# A minibinder against a DUF4274 domain-containing protein

The surface covered by the binder was a patch of helices and loops, hydrophobic in the middle and charged around the rim, on a DUF4274 domain-containing protein from uncultured Cohaesibacter sp. All structures and effects on binding described here came from computational prediction, and none was measured in a laboratory.

Target sequence: MPNIEQDIISWLKEQRTEVWHAIGDNWNWDYGVDPLIWLVQQPECDAGTARSVFWTCYLGDPTVADFSPESRAQVEEWCLEEQKLFALIGRNAFNGLYKTNRFKCMVDDTAFSTGPRVARELELQREQGYIDWSLSESLLVSGNQKLSDDIFEEEELLGIEIAEEGGFEGQSLD

Starting binder, 81 residues: LDAVEFENEDYNIRGVMADNQLDDEEKIAFPFLATGKNKETGRTVITKMEIPREYLNDEEVMKELVAARVLEEVEEIEAEQ

Predicted starting complex, target first:
Amino acid sequence: MPNIEQDIISWLKEQRTEVWHAIGDNWNWDYGVDPLIWLVQQPECDAGTARSVFWTCYLGDPTVADFSPESRAQVEEWCLEEQKLFALIGRNAFNGLYKTNRFKCMVDDTAFSTGPRVARELELQREQGYIDWSLSESLLVSGNQKLSDDIFEEEELLGIEIAEEGGFEGQSLD
Amino acid sequence: LDAVEFENEDYNIRGVMADNQLDDEEKIAFPFLATGKNKETGRTVITKMEIPREYLNDEEVMKELVAARVLEEVEEIEAEQ
């Protein structure tokens, strides 16, 4: 398949931030991480969207939050990409990239319940010089807005668009 | 109030409601994120607490509760080291 991730990025560029959140909060990780990497680098990305991706990386493998030299020797290749994404979001939030925190996300209970312990672990690592950021409040505190039904309809259209564009289903995909 | 922010001699302190559910009239206590940043070292402490609904109209009580929780966490961390 030619560049499905780039096709998704091209589509995202034409969408409003509510659609970005629906995609990020419901991401199918079989598509890869490049669209999420692009998304969380955008100044218009809501902290809620970034928060969802951040904690989903952690839930997939908590070692993404371990930046010690010992951990780096044991990290599998796929976990390295998720760790890079986790750190990118952490640094961006710390540096104030995300100007809004509008959206609720599926992981908000986890962010609040687990966040203080992870924040302490990250702060210790910052003191040791392994990272240059602290966990930001915007990655721990929920937004106030649930997505509307209209946004779910757009997410369904993304699924249809992907299937129609390159035979993601109709050409050679099994 | 769903947030307080203030400082004392040693810390910048902030408490923020983790998920604003003030519209839920049946809810009698609210989860807050309590944060302290040491003015001298820059070290950040983050913890959680609950604040009863009856105190949400009293900013000074909320500040006292959040500060006490932050200092309790600082003492707990220092005791572990």

The binder laid its β-strands over the target's Phe112, Ala119, Leu140 and Val141, while its helix met the target's Arg120. Each round edited the best design so far and was judged against it.

## The helix and the sheet

Round 1 made Glu80→Val in the binder's helix, and predicted affinity fell. The glutamate had formed a salt bridge with the target's Arg120, which valine hardly reached. Losing a polar partner for that arginine was the likely cost.

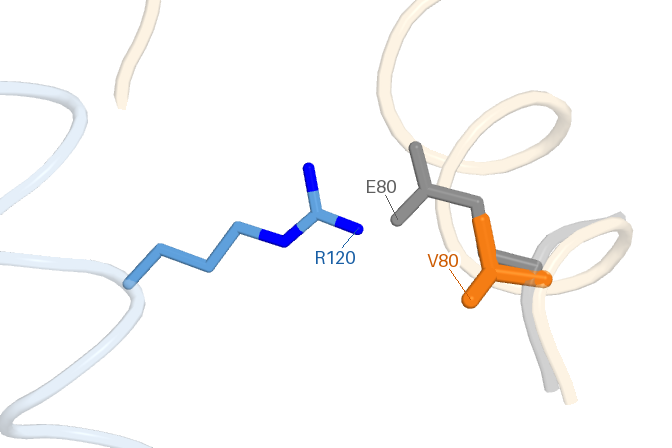
Glu80→Val beside the target's Arg120, with the old side chain in gray, the new one in orange and target residues in blue. These views use one predicted model apiece and draw its polar contacts as dashes; the text counts only contacts that most of the models share.

Round 2 combined Asp19→Asn/Lys48→Phe and was predicted to bind far worse. In a binder loop, neutral Asn19 gave up the salt bridge to the target's Lys104. On strand 4, Phe48 lay against the target's Phe112 and Pro116 but lacked lysine's hydrogen bond to the Ser113 backbone. The binder's Pro31 and Leu33 also lost Phe112, suggesting that the ring crowded them, though neither edit was tested alone.

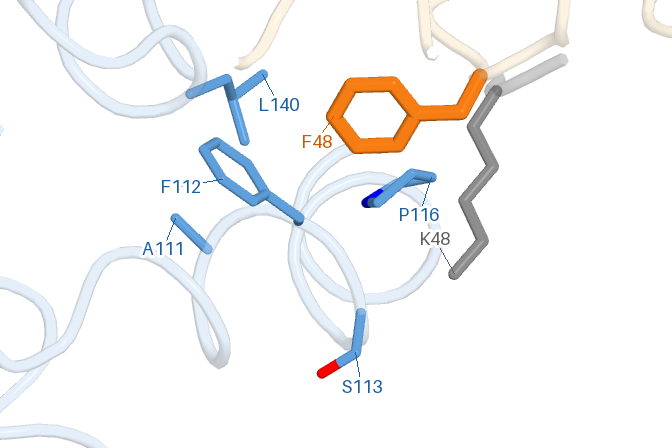
Lys48→Phe among the target's Phe112, Ser113, Pro116 and Leu140.

With Glu80→Gln in round 3, predicted binding was essentially unchanged. A hydrogen bond to the target's Arg120 replaced the salt bridge. Taken with the valine result, this suggested that a long polar side chain sufficed, even without a charge. Glu80 stayed.

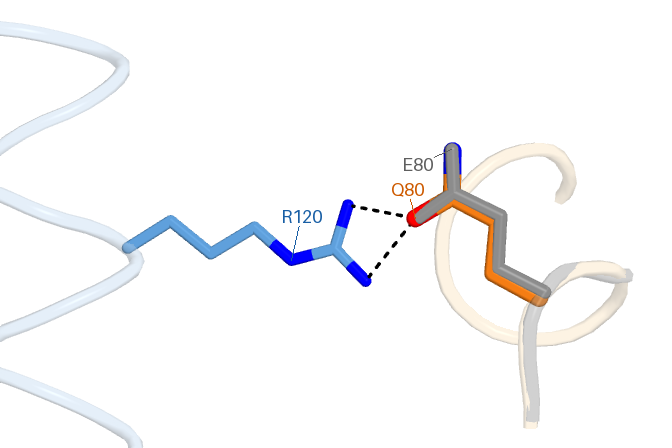
Glu80→Gln next to the target's Arg120.

Round 4, Arg14→Gly/Ile46→Val, underperformed badly in silico. On strand 2, Arg14 had lain against the target's Glu137 and paired with its charge, whereas glycine made no lasting contact. On strand 4, Val46 kept the target's Ala119 and Leu140 and added Pro116. The lost salt bridge was a plausible cause, as was glycine's poor fit to a β-strand, but the two edits could not be separated.

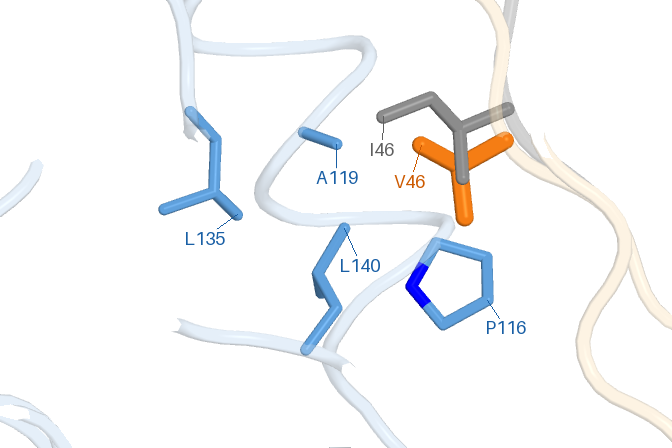
Ile46→Val with the target's Pro116, Ala119, Leu135 and Leu140.

Round 5 tried Pro31→Gln on strand 3, and predicted affinity held level. Glutamine rested against the target's Phe112 as proline had, so that contact apparently did not require proline's ring. The edit was not kept.

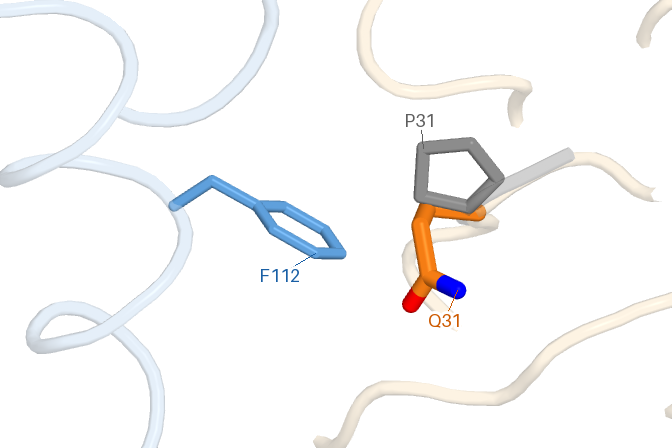
Pro31→Gln against the target's Phe112.

## Strand 4 and its neighbors

In round 6, Thr44→Ile raised predicted affinity, and the variant became the best design so far. Both residues hydrogen-bonded to the target's Glu123 through their own backbone. The binder's Lys48 newly reached the target's Pro116, but it had also done so in rounds 1 and 5 without benefit. The contacts did not explain the gain.

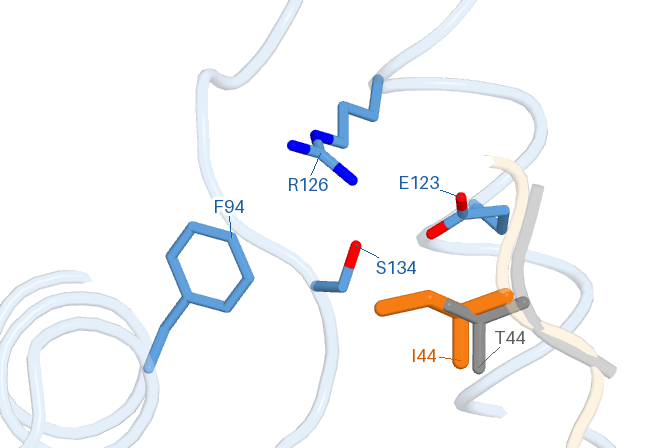
Thr44→Ile near the target's Phe94, Glu123, Arg126 and Ser134.

Round 7 paired Ile44→Thr/Lys48→Gln, and predicted binding was reduced. The backbone bond from position 44 to the target's Glu123 survived. Gln48 stayed against the target's Phe112 and Pro116, but hydrogen-bonded to the backbone of Phe112 instead of Ser113. Undoing the previous edit could have accounted for the drop, leaving glutamine's own effect unknown.

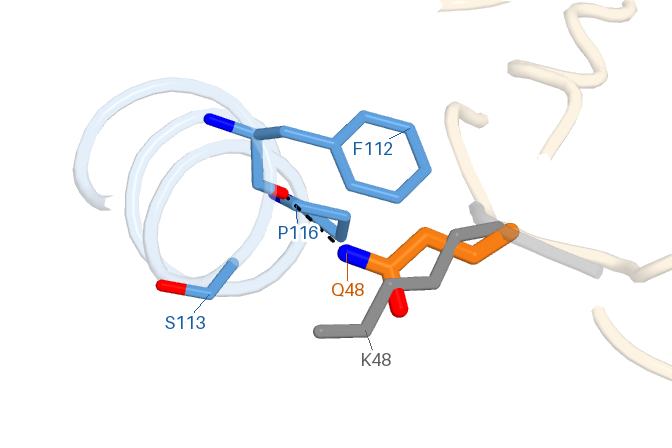
Lys48→Gln beside the target's Phe112, Ser113 and Pro116.

Ile44→Asn, in round 8, was predicted to bind about as well as its parent. The backbone bond to the target's Glu123 persisted, while the binder's Lys48 slipped off Pro116. Since polar asparagine matched isoleucine, hydrophobicity alone seemed an inadequate explanation for the advantage over threonine. Ile44 remained.

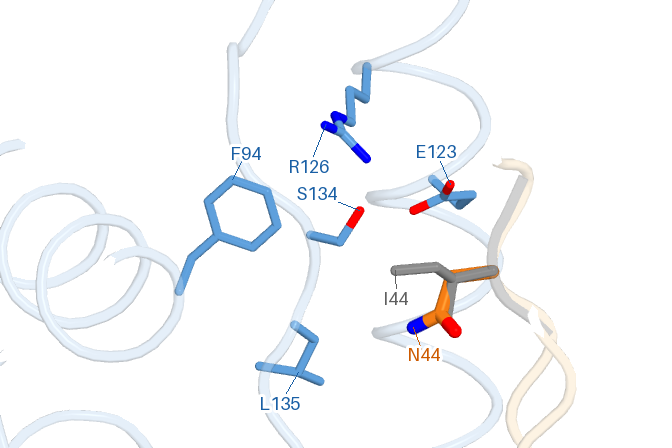
Ile44→Asn with the target's Phe94, Glu123, Arg126, Ser134 and Leu135.

Round 9 introduced Leu33→Val/Lys48→Thr and outperformed the best design so far in silico, so both edits were carried forward. On strand 3, Val33 retained the target's Phe112, Leu140 and Val141 while releasing Glu137. Thr48 kept Phe112 and Pro116 without the hydrogen bond to Ser113. Nearby, the binder's Ile44, Ile46 and Thr47 gained the target's Ser134, Glu137 and Pro116, respectively. Shorter, β-branched side chains suit strands and may have let the sheet settle closer, although the credit belonged to the pair.

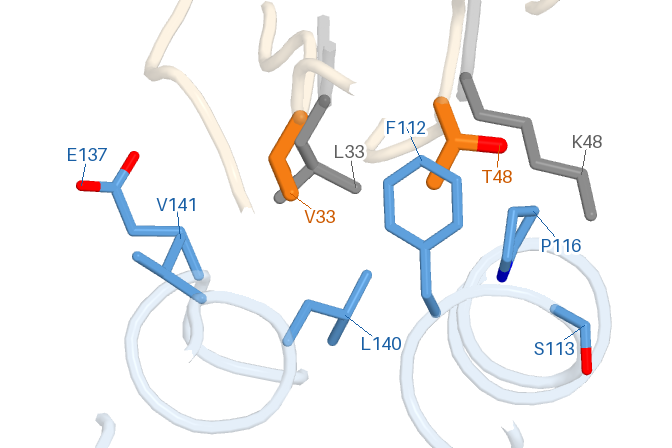
Leu33→Val/Lys48→Thr facing the target's Phe112, Ser113, Pro116, Glu137, Leu140 and Val141.

Round 10 made Arg43→Lys on strand 4, with no real change in predicted affinity. Lysine preserved the salt bridge to the target's Glu127 and also leaned against Glu123, so either positive residue seemed adequate. The binder's Ile46 traded its usual partners for the target's Ser136 at no evident net cost. Arg43 was retained.

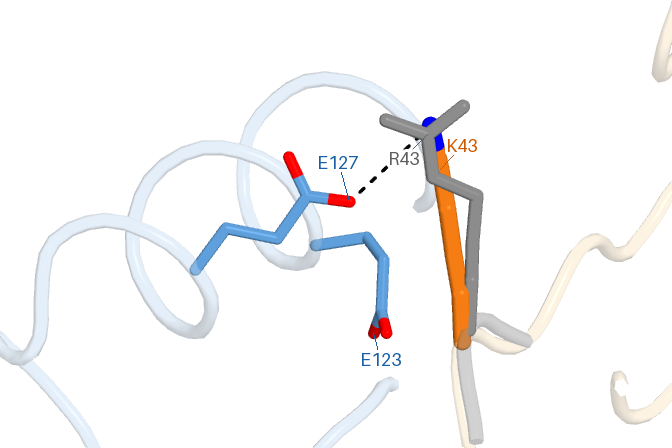
Arg43→Lys by the target's Glu123 and Glu127.

After Gly42→Tyr in round 11, predicted affinity was far lower. This strand 4 glycine had only grazed the target's Glu123 and Arg126, and the tyrosine variant could not be placed reliably on the target. The ring may have lacked room, or the binder may have needed a backbone shape that favors glycine. Without a trustworthy structure, both remained guesses.

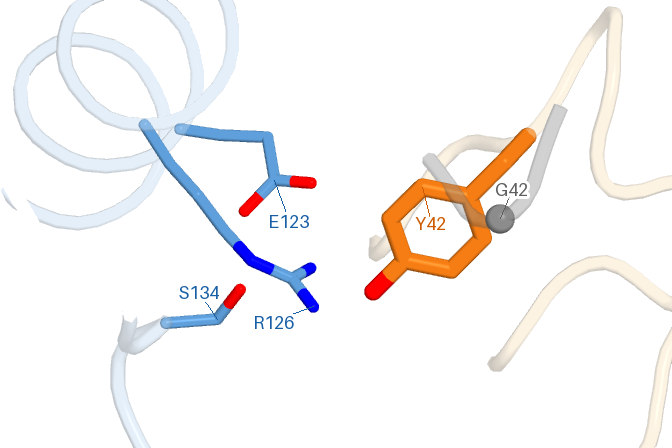
Gly42→Tyr, laid onto the earlier design's pose, near the target's Glu123, Arg126 and Ser134.

## The hydrophobic patch

Round 12 tested Pro31→Glu, which left predicted binding much the same and was not adopted. Glutamate still touched the target's Phe112, although the binder's Thr47 lost Pro116. Tolerance of a charge suggested that position 31 sat at the exposed margin of the patch.

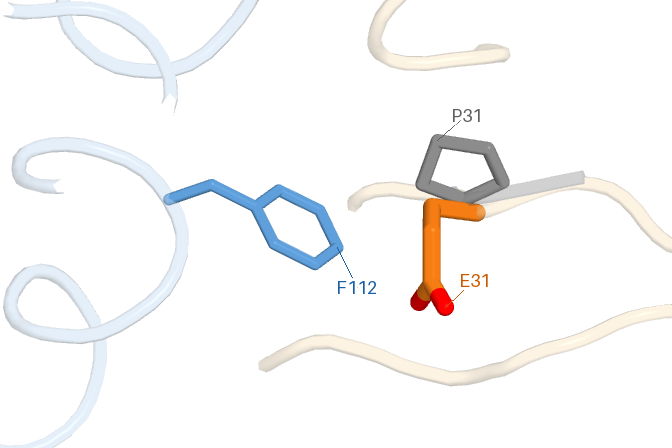
Pro31→Glu alongside the target's Phe112.

Predicted affinity dropped with Ile46→Tyr in round 13. Tyrosine kept the target's Ala119, Glu137 and Leu140, added Pro116 and Leu135, and hydrogen-bonded to the backbone of Leu135 and Glu137. Its neighbors in the binder, however, lost contacts: Ile44 with Ser134, and Thr47 and Thr48 with Pro116. The larger ring probably gained its own contacts by propping the rest of the strand away.

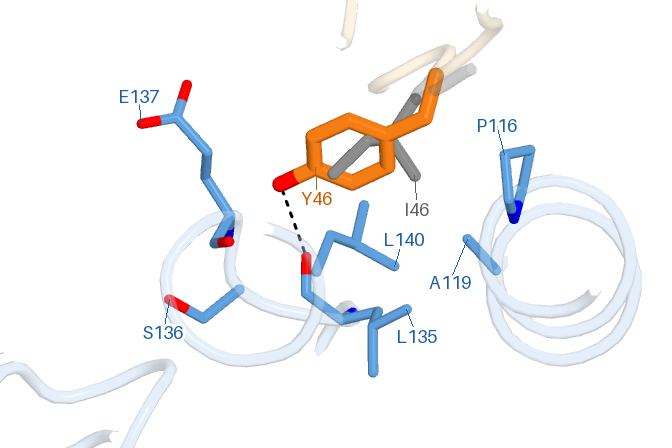
Ile46→Tyr among the target's Pro116, Ala119, Leu135, Ser136, Glu137 and Leu140.

Round 14 repeated Pro31→Gln on the updated binder, and predicted binding was again about the same. Glutamine maintained the contact with the target's Phe112. The binder's Ile46 lost Ala119, Glu137 and Leu140, as in round 10, hinting that those individual contacts were easily rearranged. Pro31 stayed.

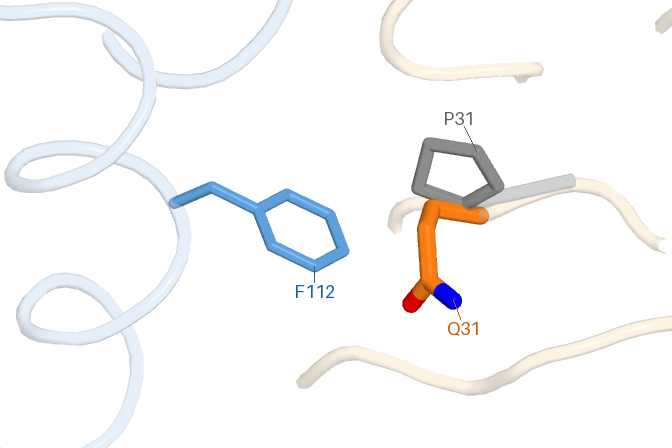
Pro31→Gln at the target's Phe112.

## The charged rim

Round 15 brought Asp19→Trp/Thr35→Arg, and predicted affinity was comparable. Trp19 abandoned the salt bridge to the target's Lys104 but lay against Phe112 and Ser142. On strand 3, Arg35 formed a salt bridge with the target's Glu137, which threonine had scarcely reached. The binder's Val33 also shifted from Val141 to Glu137, and Ile46 lost Leu140. Gains and losses may have cancelled, and neither edit was kept.

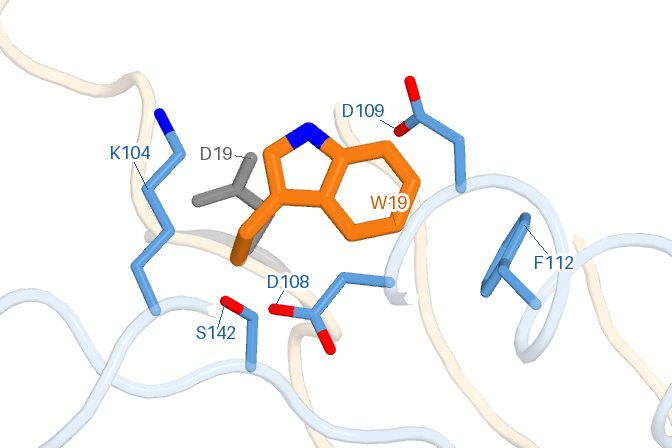
Asp19→Trp near the target's Lys104, Asp108, Asp109, Phe112 and Ser142.

Round 16 returned to Glu80→Gln, which performed on a par with the best design so far in silico. This time glutamine simply rested against the target's Arg120, and the binder's Glu76 lost its salt bridge there too. New contacts from the binder's Ile77 and Gln81 to the target's Leu124 may have compensated. Glu80 was retained.

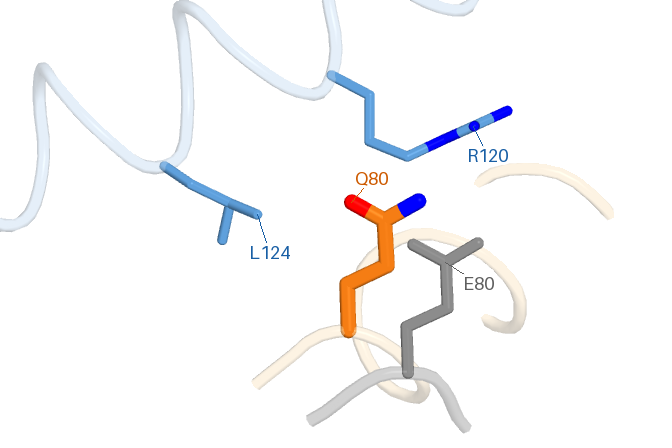
Glu80→Gln with the target's Arg120 and Leu124.

## The whole interface

The best design overall was that of round 9, carrying Leu33→Val/Thr44→Ile/Lys48→Thr. It was predicted to bind far better than the starting binder, with a confidently modelled interface.

Final sequence: LDAVEFENEDYNIRGVMADNQLDDEEKIAFPFVATGKNKETGRIVITTMEIPREYLNDEEVMKELVAARVLEEVEEIEAEQ

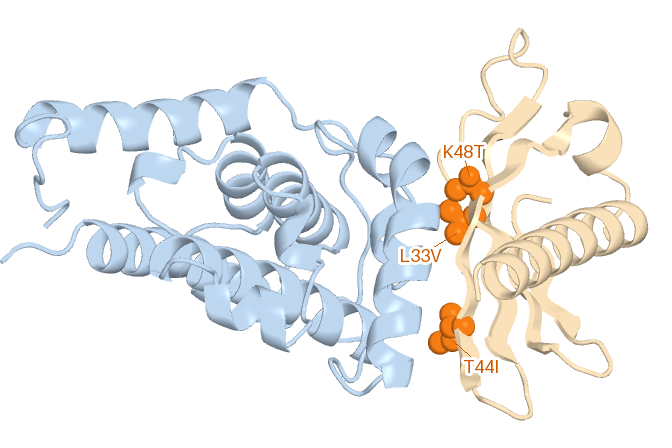
The final complex, with the target in pale blue, the binder in pale orange and side chains that differ from the start as orange spheres.

Against the target's Phe112, Pro116, Ala119, Leu140 and Val141, the predictions favored compact, β-branched binder residues: Val33 and Thr48 as a pair, with Ile46 between the patch and Glu137. Position 31 accepted proline, glutamine or glutamate. Backbone hydrogen bonds ran from the binder's Ala18 to the target's Ser142 and from position 44 to Glu123, where isoleucine was preferred to threonine and asparagine did about as well.

Around the rim, the favored design matched the target's charges, with Arg14 at Glu137, Asp19 at Lys104, arginine or lysine at position 43 for Glu127, and Glu73, Glu76 and Glu80 around Arg120. Not every charge appeared essential, since glutamine served at position 80 and Asp19 could be replaced in one combination. The predictions argued against valine at 80, tyrosine at 46 and especially tyrosine at 42, and against the pairs Asn19/Phe48 and Gly14/Val46. Overall, they favored a low, close-fitting strand surface bordered by complementary polar side chains.